# Mutating a nanobody against transcription factor E

The target is the HTH TFE/IIEalpha-type domain of transcription factor E from Methanococcoides burtonii: NDPVVRGYLLQLIGEEGIEMIENMPEGEVTDEQIAEASGVMLNIVRRTLFIMNENNLAVCRRERDSSSGWLTYLWQLDLSDIE

Our starting nanobody, numbered sequentially like the target, is: QVQLVESGGGLVQAGGSLRLSCAASGLTLSRYLMAWFRRAPGKEREFVAAIEWSDGSTYYADSVKGRFTISRDHAKNTVSLQMNSLRPEDTAVYYCAALPLMFTANVRDPSDYDYWGQGTRVTVSA

Every structure and change in binding here is computed, and none has been checked by experiment.

Design 1. We begin with E52Y/T58A/F103L. Binder Glu52 forms salt bridges with target Arg62 and Arg64, binder Thr58 has no steady partner, and binder Phe103 rests against target Asp31, Arg46, Leu49 and Trp75. Once these mutations are made, the binder is predicted to grip far more loosely than the baseline, our best design so far. No reliable bound structure emerges, though losing the charge pairs may contribute. We keep the starting sequence.

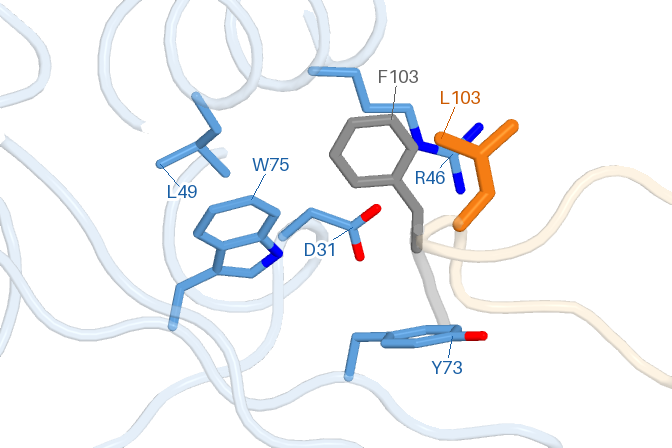
F103L is shown beside target Asp31, Arg46, Leu49 and Trp75, with the old side chain gray, the new one orange and the target's residues blue. Dashes in these pictures mark polar contacts in a single prediction; the description keeps to bonds found in a majority of the models.

Design 2. Next comes M102L/N106L. Binder Met102 lies against target Phe50, Asn53 and Trp75, while binder Asn106 hydrogen-bonds to the target's Ser68 backbone and touches Gly69 and Trp70. The prediction: a far worse binder, which we discard. Its placement is uncertain, but a leucine side chain cannot supply asparagine's hydrogen bond.

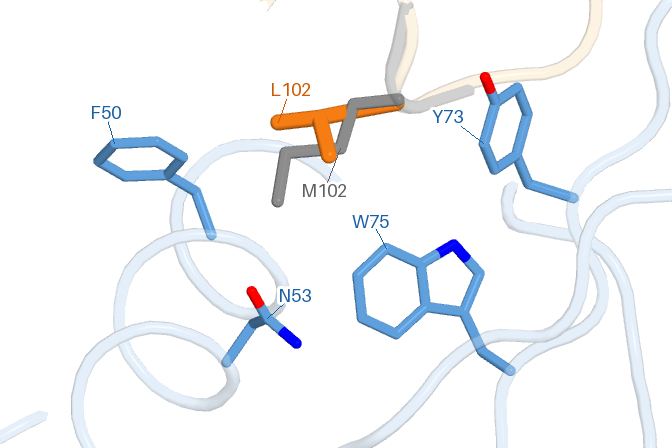
M102L appears with target Phe50, Asn53 and Trp75.

Design 3. Take S57D/L101A/F103Y. Binder Ser57 hydrogen-bonds to target Arg64, binder Leu101 grazes target Arg62, Leu71 and Tyr73, and binder Phe103 occupies the patch around target Arg46. Now, when it comes to this trio, predicted binding gets far better, and it becomes the baseline. Asp57 forms salt bridges with target Arg62 and Arg64, although binder Glu52 gives up its bridge to the latter. Ala101 only brushes target Tyr73, Tyr103 keeps just target Arg46, and binder Met102 gains target Cys60 and Tyr73. An added acid beside the arginines plausibly helps, but we cannot credit any single mutation.

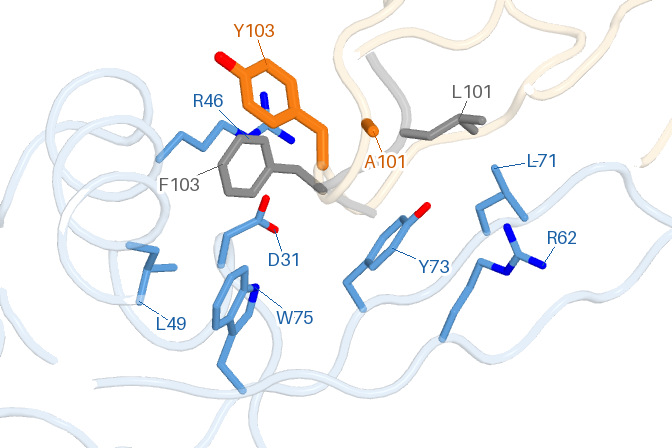
F103Y and L101A are drawn with target Arg46, Arg62, Leu71 and Tyr73.

Design 4. Consider T104K/N106S. Binder Thr104 touches target Trp70 and Thr72, hydrogen-bonds to the target's Tyr73 backbone, and uses its own backbone to bond with target Asp31 and Arg46. Binder Asn106 holds target Ser68. Once both are replaced, the expected grip is far looser, so the baseline stays. There is no dependable structure to inspect; perhaps long, charged lysine fits poorly where threonine is so closely surrounded.

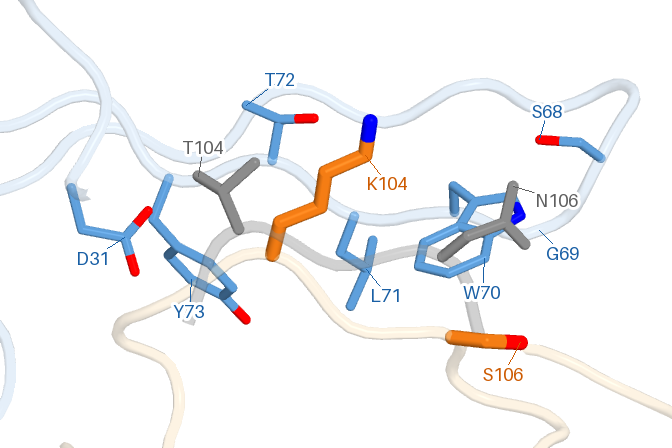
T104K and N106S appear beside target Ser68, Trp70, Thr72 and Tyr73.

Design 5. M102L/T104K changes that same threonine along with binder Met102, which now nestles among target Phe50, Cys60, Tyr73 and Trp75. The computed verdict: a far worse binder, also dropped. It finds no convincing position on the target. Each mutation has now featured in two large losses, but never alone.

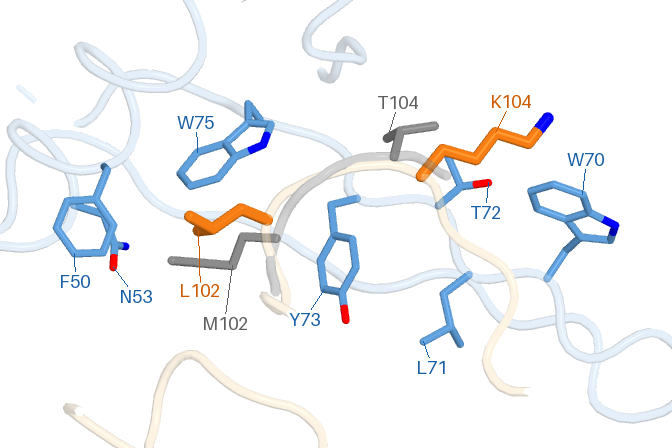
T104K and M102L are shown with target Phe50, Trp70, Tyr73 and Trp75.

Design 6. In E52Q/D55Y/M102L, we replace binder Glu52 and Asp55, both salt-bridged to target Arg62, and the methionine in the target's aromatic patch. As for predicted binding, it gets worse, and the baseline stands. Gln52 hydrogen-bonds to target Tyr73, and Tyr55 leans on target Arg62. Leu102 keeps target Tyr73 and Trp75 but loses Phe50 and Cys60. Neutralizing the acids and shortening the side chain's reach at 102 could both cost something.

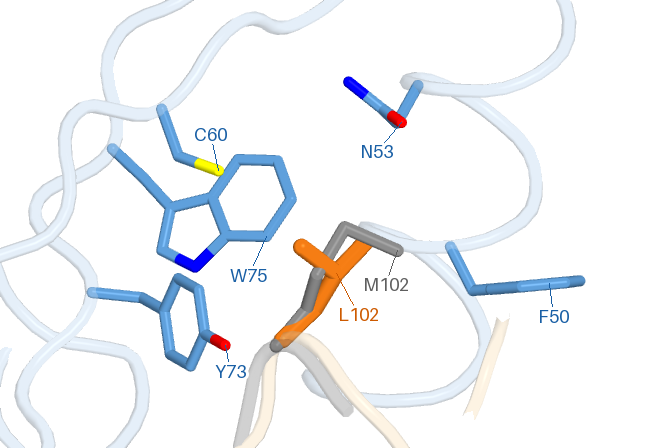
M102L is drawn among target Phe50, Cys60, Tyr73 and Trp75.

Design 7. D57Y/N106D alters binder Asp57, paired with target Arg62 and Arg64, and binder Asn106, bonded to target Ser68. With these mutations made, the binder is predicted to hold more loosely, so neither stays. Tyr57 touches target Arg64 without a salt bridge, and Asp106 retains only target Trp70. Binder Glu52 and Asp55 pick up bridges to target Arg64, apparently without making up the difference. Aspartate lacks asparagine's hydrogen-bond donor, which may explain the lost backbone bond.

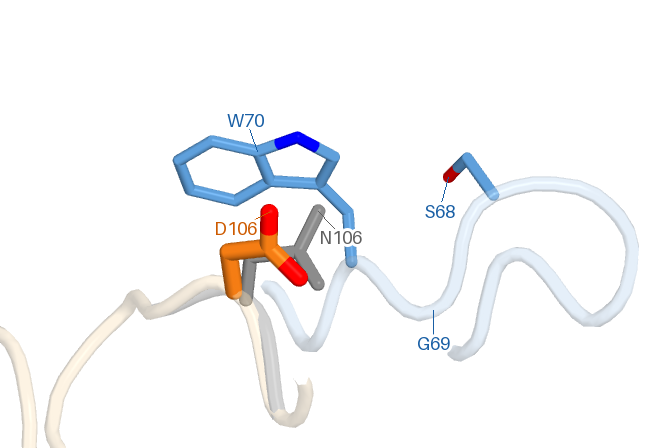
N106D appears beside target Ser68, Gly69 and Trp70.

Design 8. With M102E/T104V, we return to binder Met102, among the target's aromatic rings, and binder Thr104, bonded to target Tyr73. The prediction: a far worse binder, and we set it aside. Lacking a trustworthy structure, we can only reason that glutamate brings charge into a greasy patch, while valine keeps threonine's shape without its hydroxyl.

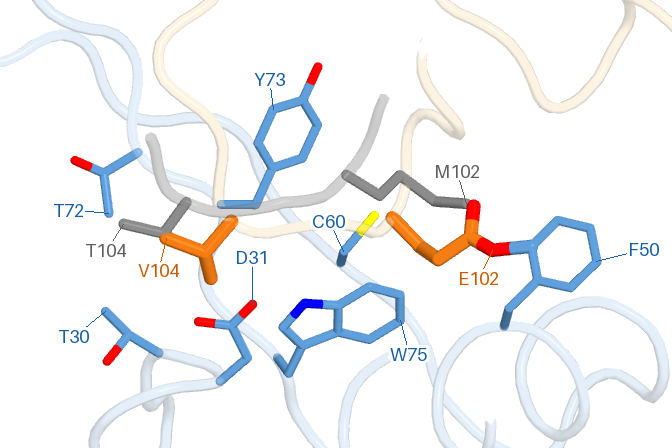
T104V and M102E are shown with target Asp31, Phe50, Tyr73 and Trp75.

Design 9. D57S/R108L removes the binder's Asp57 from the target's arginine pair and replaces binder Arg108, which hydrogen-bonds to the target's Ser66 backbone and touches Gly69. When it comes to this pair, modelled binding gets worse, and we keep the baseline. Ser57 makes a hydrogen bond to target Arg62, and Leu108 retains only target Gly69. Binder Thr104 also loses its bonds to target Asp31 and Arg46. Weaker polar contacts are a likely cause.

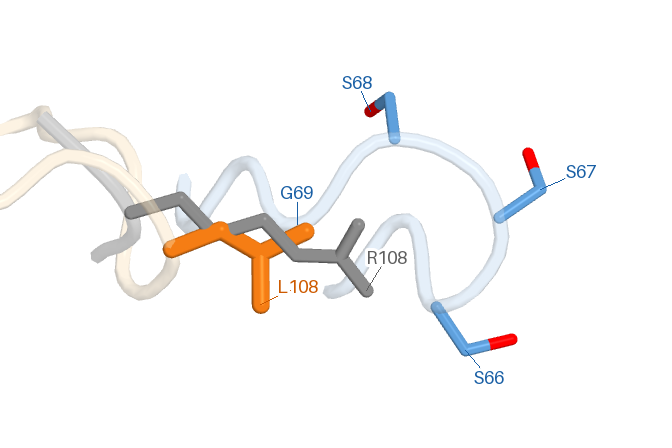
R108L is drawn beside the target's Ser66 to Gly69 stretch.

Design 10. Next is A105M/R108S. Binder Ala105 pairs backbone to backbone with target Leu71, and binder Arg108 reaches target Ser66 and Gly69. Once these mutations are in, the predicted grip is far looser, so we carry neither forward. The bound arrangement is unresolved; methionine may be too bulky where the backbones meet.

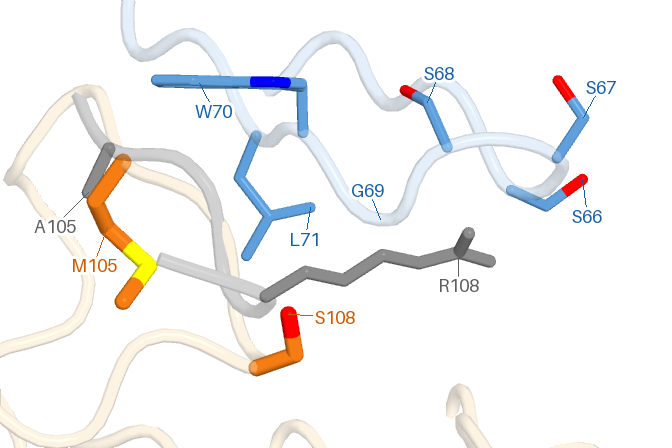
A105M and R108S appear with target Ser66, Gly69 and Leu71.

Design 11. A105V/N106S changes binder neighbors Ala105 and Asn106, which bond to the backbones of target Leu71 and Ser68 respectively. The computed result: a far worse binder, leaving the baseline in place. Val105 preserves its backbone bond, but Ser106 touches only target Trp70, and binder Asp57 loses its bridge to target Arg62. Serine may be too short to reach the loop, though valine's branching could also matter.

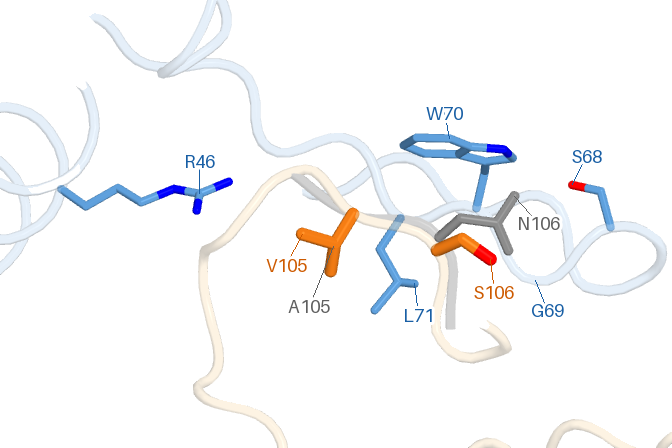
N106S and A105V are shown beside target Ser68, Trp70 and Leu71.

Design 12. In Y103N/R108F, we replace binder Tyr103, resting on target Arg46, and binder Arg108, bonded to target Ser66. Now, for this combination, predicted binding gets better, and we adopt it as the baseline. Asn103 still touches target Arg46, while Phe108 lies along target Ser67, Ser68 and Gly69. A flat ring covering these small residues may outweigh the lost hydrogen bond, although the gain could also come from position 103.

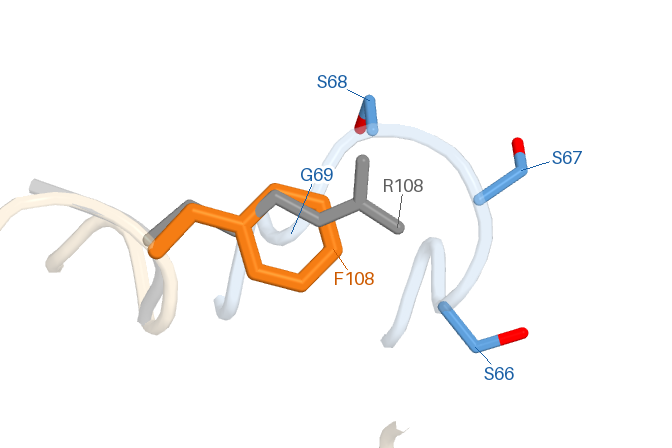
R108F appears with target Ser66, Ser67, Ser68 and Gly69.

Design 13. Take N103D/A105V, with binder Asn103 against target Arg46 and binder Ala105 paired with target Leu71. Once both change, the binder is expected to grip far more loosely, so we stay with the baseline. Val105 keeps the backbone pairing. Asp103 gains a backbone bond to target Tyr73 but sits near target Asp31 and Glu32, suggesting repulsion between like charges. We cannot rule out a cost from valine.

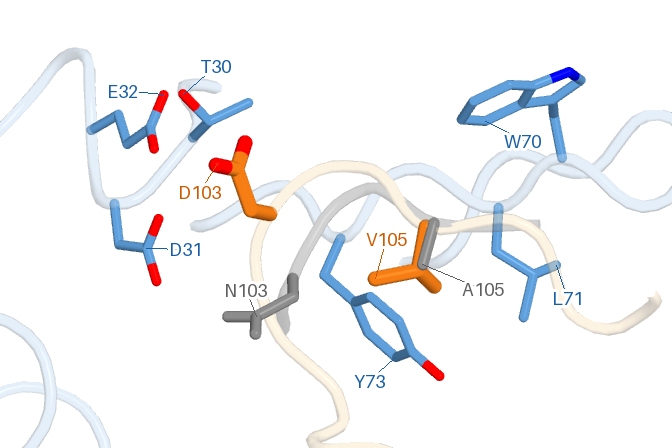
N103D and A105V are drawn with target Asp31, Glu32, Leu71 and Tyr73, the old binder overlaid on the new pose.

Design 14. M102F/N103F/N106E alters the binder's Met102, Asn103 and Asn106, which respectively meet the target's aromatic patch, Arg46 and Ser68 backbone. The prediction: a far worse binder, which we leave behind. The complex is too uncertain to read contacts from. The added rings might crowd the interface, and glutamate cannot donate asparagine's hydrogen bond.

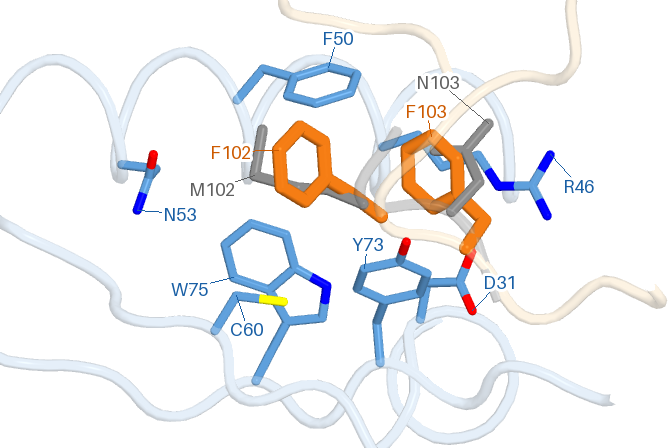
M102F and N103F appear among target Arg46, Phe50, Tyr73 and Trp75.

Design 15. Consider R31K/N103F. Binder Arg31 touches target Phe50 and forms a salt bridge with target Glu54; binder Asn103 meets target Arg46. When it comes to these mutations, computed binding gets far worse, and the baseline holds. Lys31 keeps the bridge but loses the ring contact. Phe103 touches target Asp31, Arg46 and Leu49, while binder Met102 loses target Tyr73 and binder Thr104 loses its bond to target Asp31. Phenylalanine may disturb its neighbors, but tyrosine was accommodated here, so the contacts don't fully explain so large a loss.

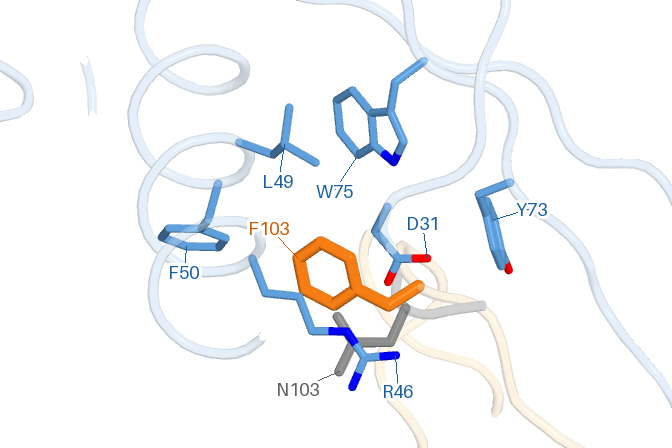
N103F is shown with target Asp31, Arg46 and Leu49.

Design 16. R31L/A101L replaces binder Arg31, which meets target Phe50 and Glu54, and binder Ala101, which skims target Tyr73. Once these mutations are made, the binder is predicted to grip slightly more tightly, and it becomes the baseline. Leu31 keeps target Phe50 without the salt bridge, and Leu101 lightly brushes target Leu71 and Tyr73. A little extra nonpolar contact may help, but no clear cause stands out.

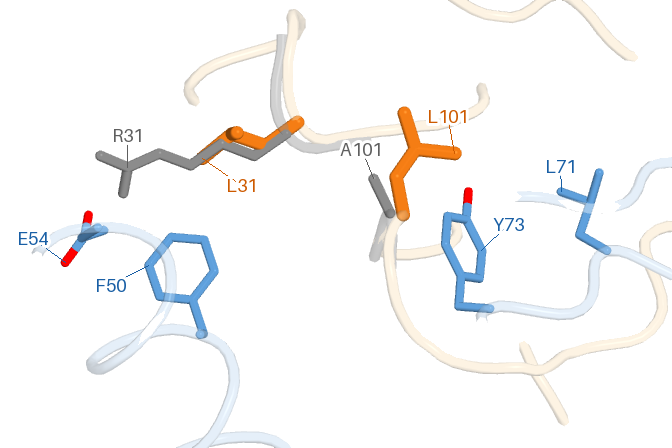
R31L and A101L appear with target Phe50, Glu54, Leu71 and Tyr73.

Design 16 is the best overall, with a confidently modelled interface and far better predicted binding than the start. It carries R31L/S57D/F103N/R108F, with position 101 back at leucine: QVQLVESGGGLVQAGGSLRLSCAASGLTLSLYLMAWFRRAPGKEREFVAAIEWSDGDTYYADSVKGRFTISRDHAKNTVSLQMNSLRPEDTAVYYCAALPLMNTANVFDPSDYDYWGQGTRVTVSA

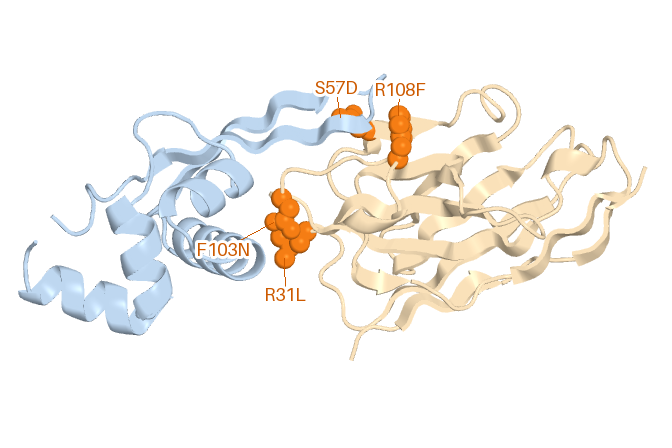
The whole final complex shows the target in pale blue and the binder in pale orange, with side chains that differ from the start as orange spheres.

So what does this target want? Mutations always came in groups, so our conclusions about single positions are inferences. The predictions favor acids at binder positions 52, 55 and 57 in CDR2, facing target Arg62 and Arg64, although Asp57 makes only a packing contact in the final model.

In the binder's CDR3, they favor flexible Met102 against the target's aromatic patch, then Thr104, small Ala105, hydrogen-bond-donating Asn106 and the never-mutated Val107, which together fasten onto the target's backbone between Ser68 and Tyr73. Around that core, they favor neutral, polar Asn103 and aromatic Phe108, with a slight preference for leucines at 31 and 101 together. They argue against removing the CDR2 acids, placing an acid near target Asp31 and Glu32, or replacing binder residues 102, 104, 105 or 106: every design that changes one of those four is predicted to bind less well.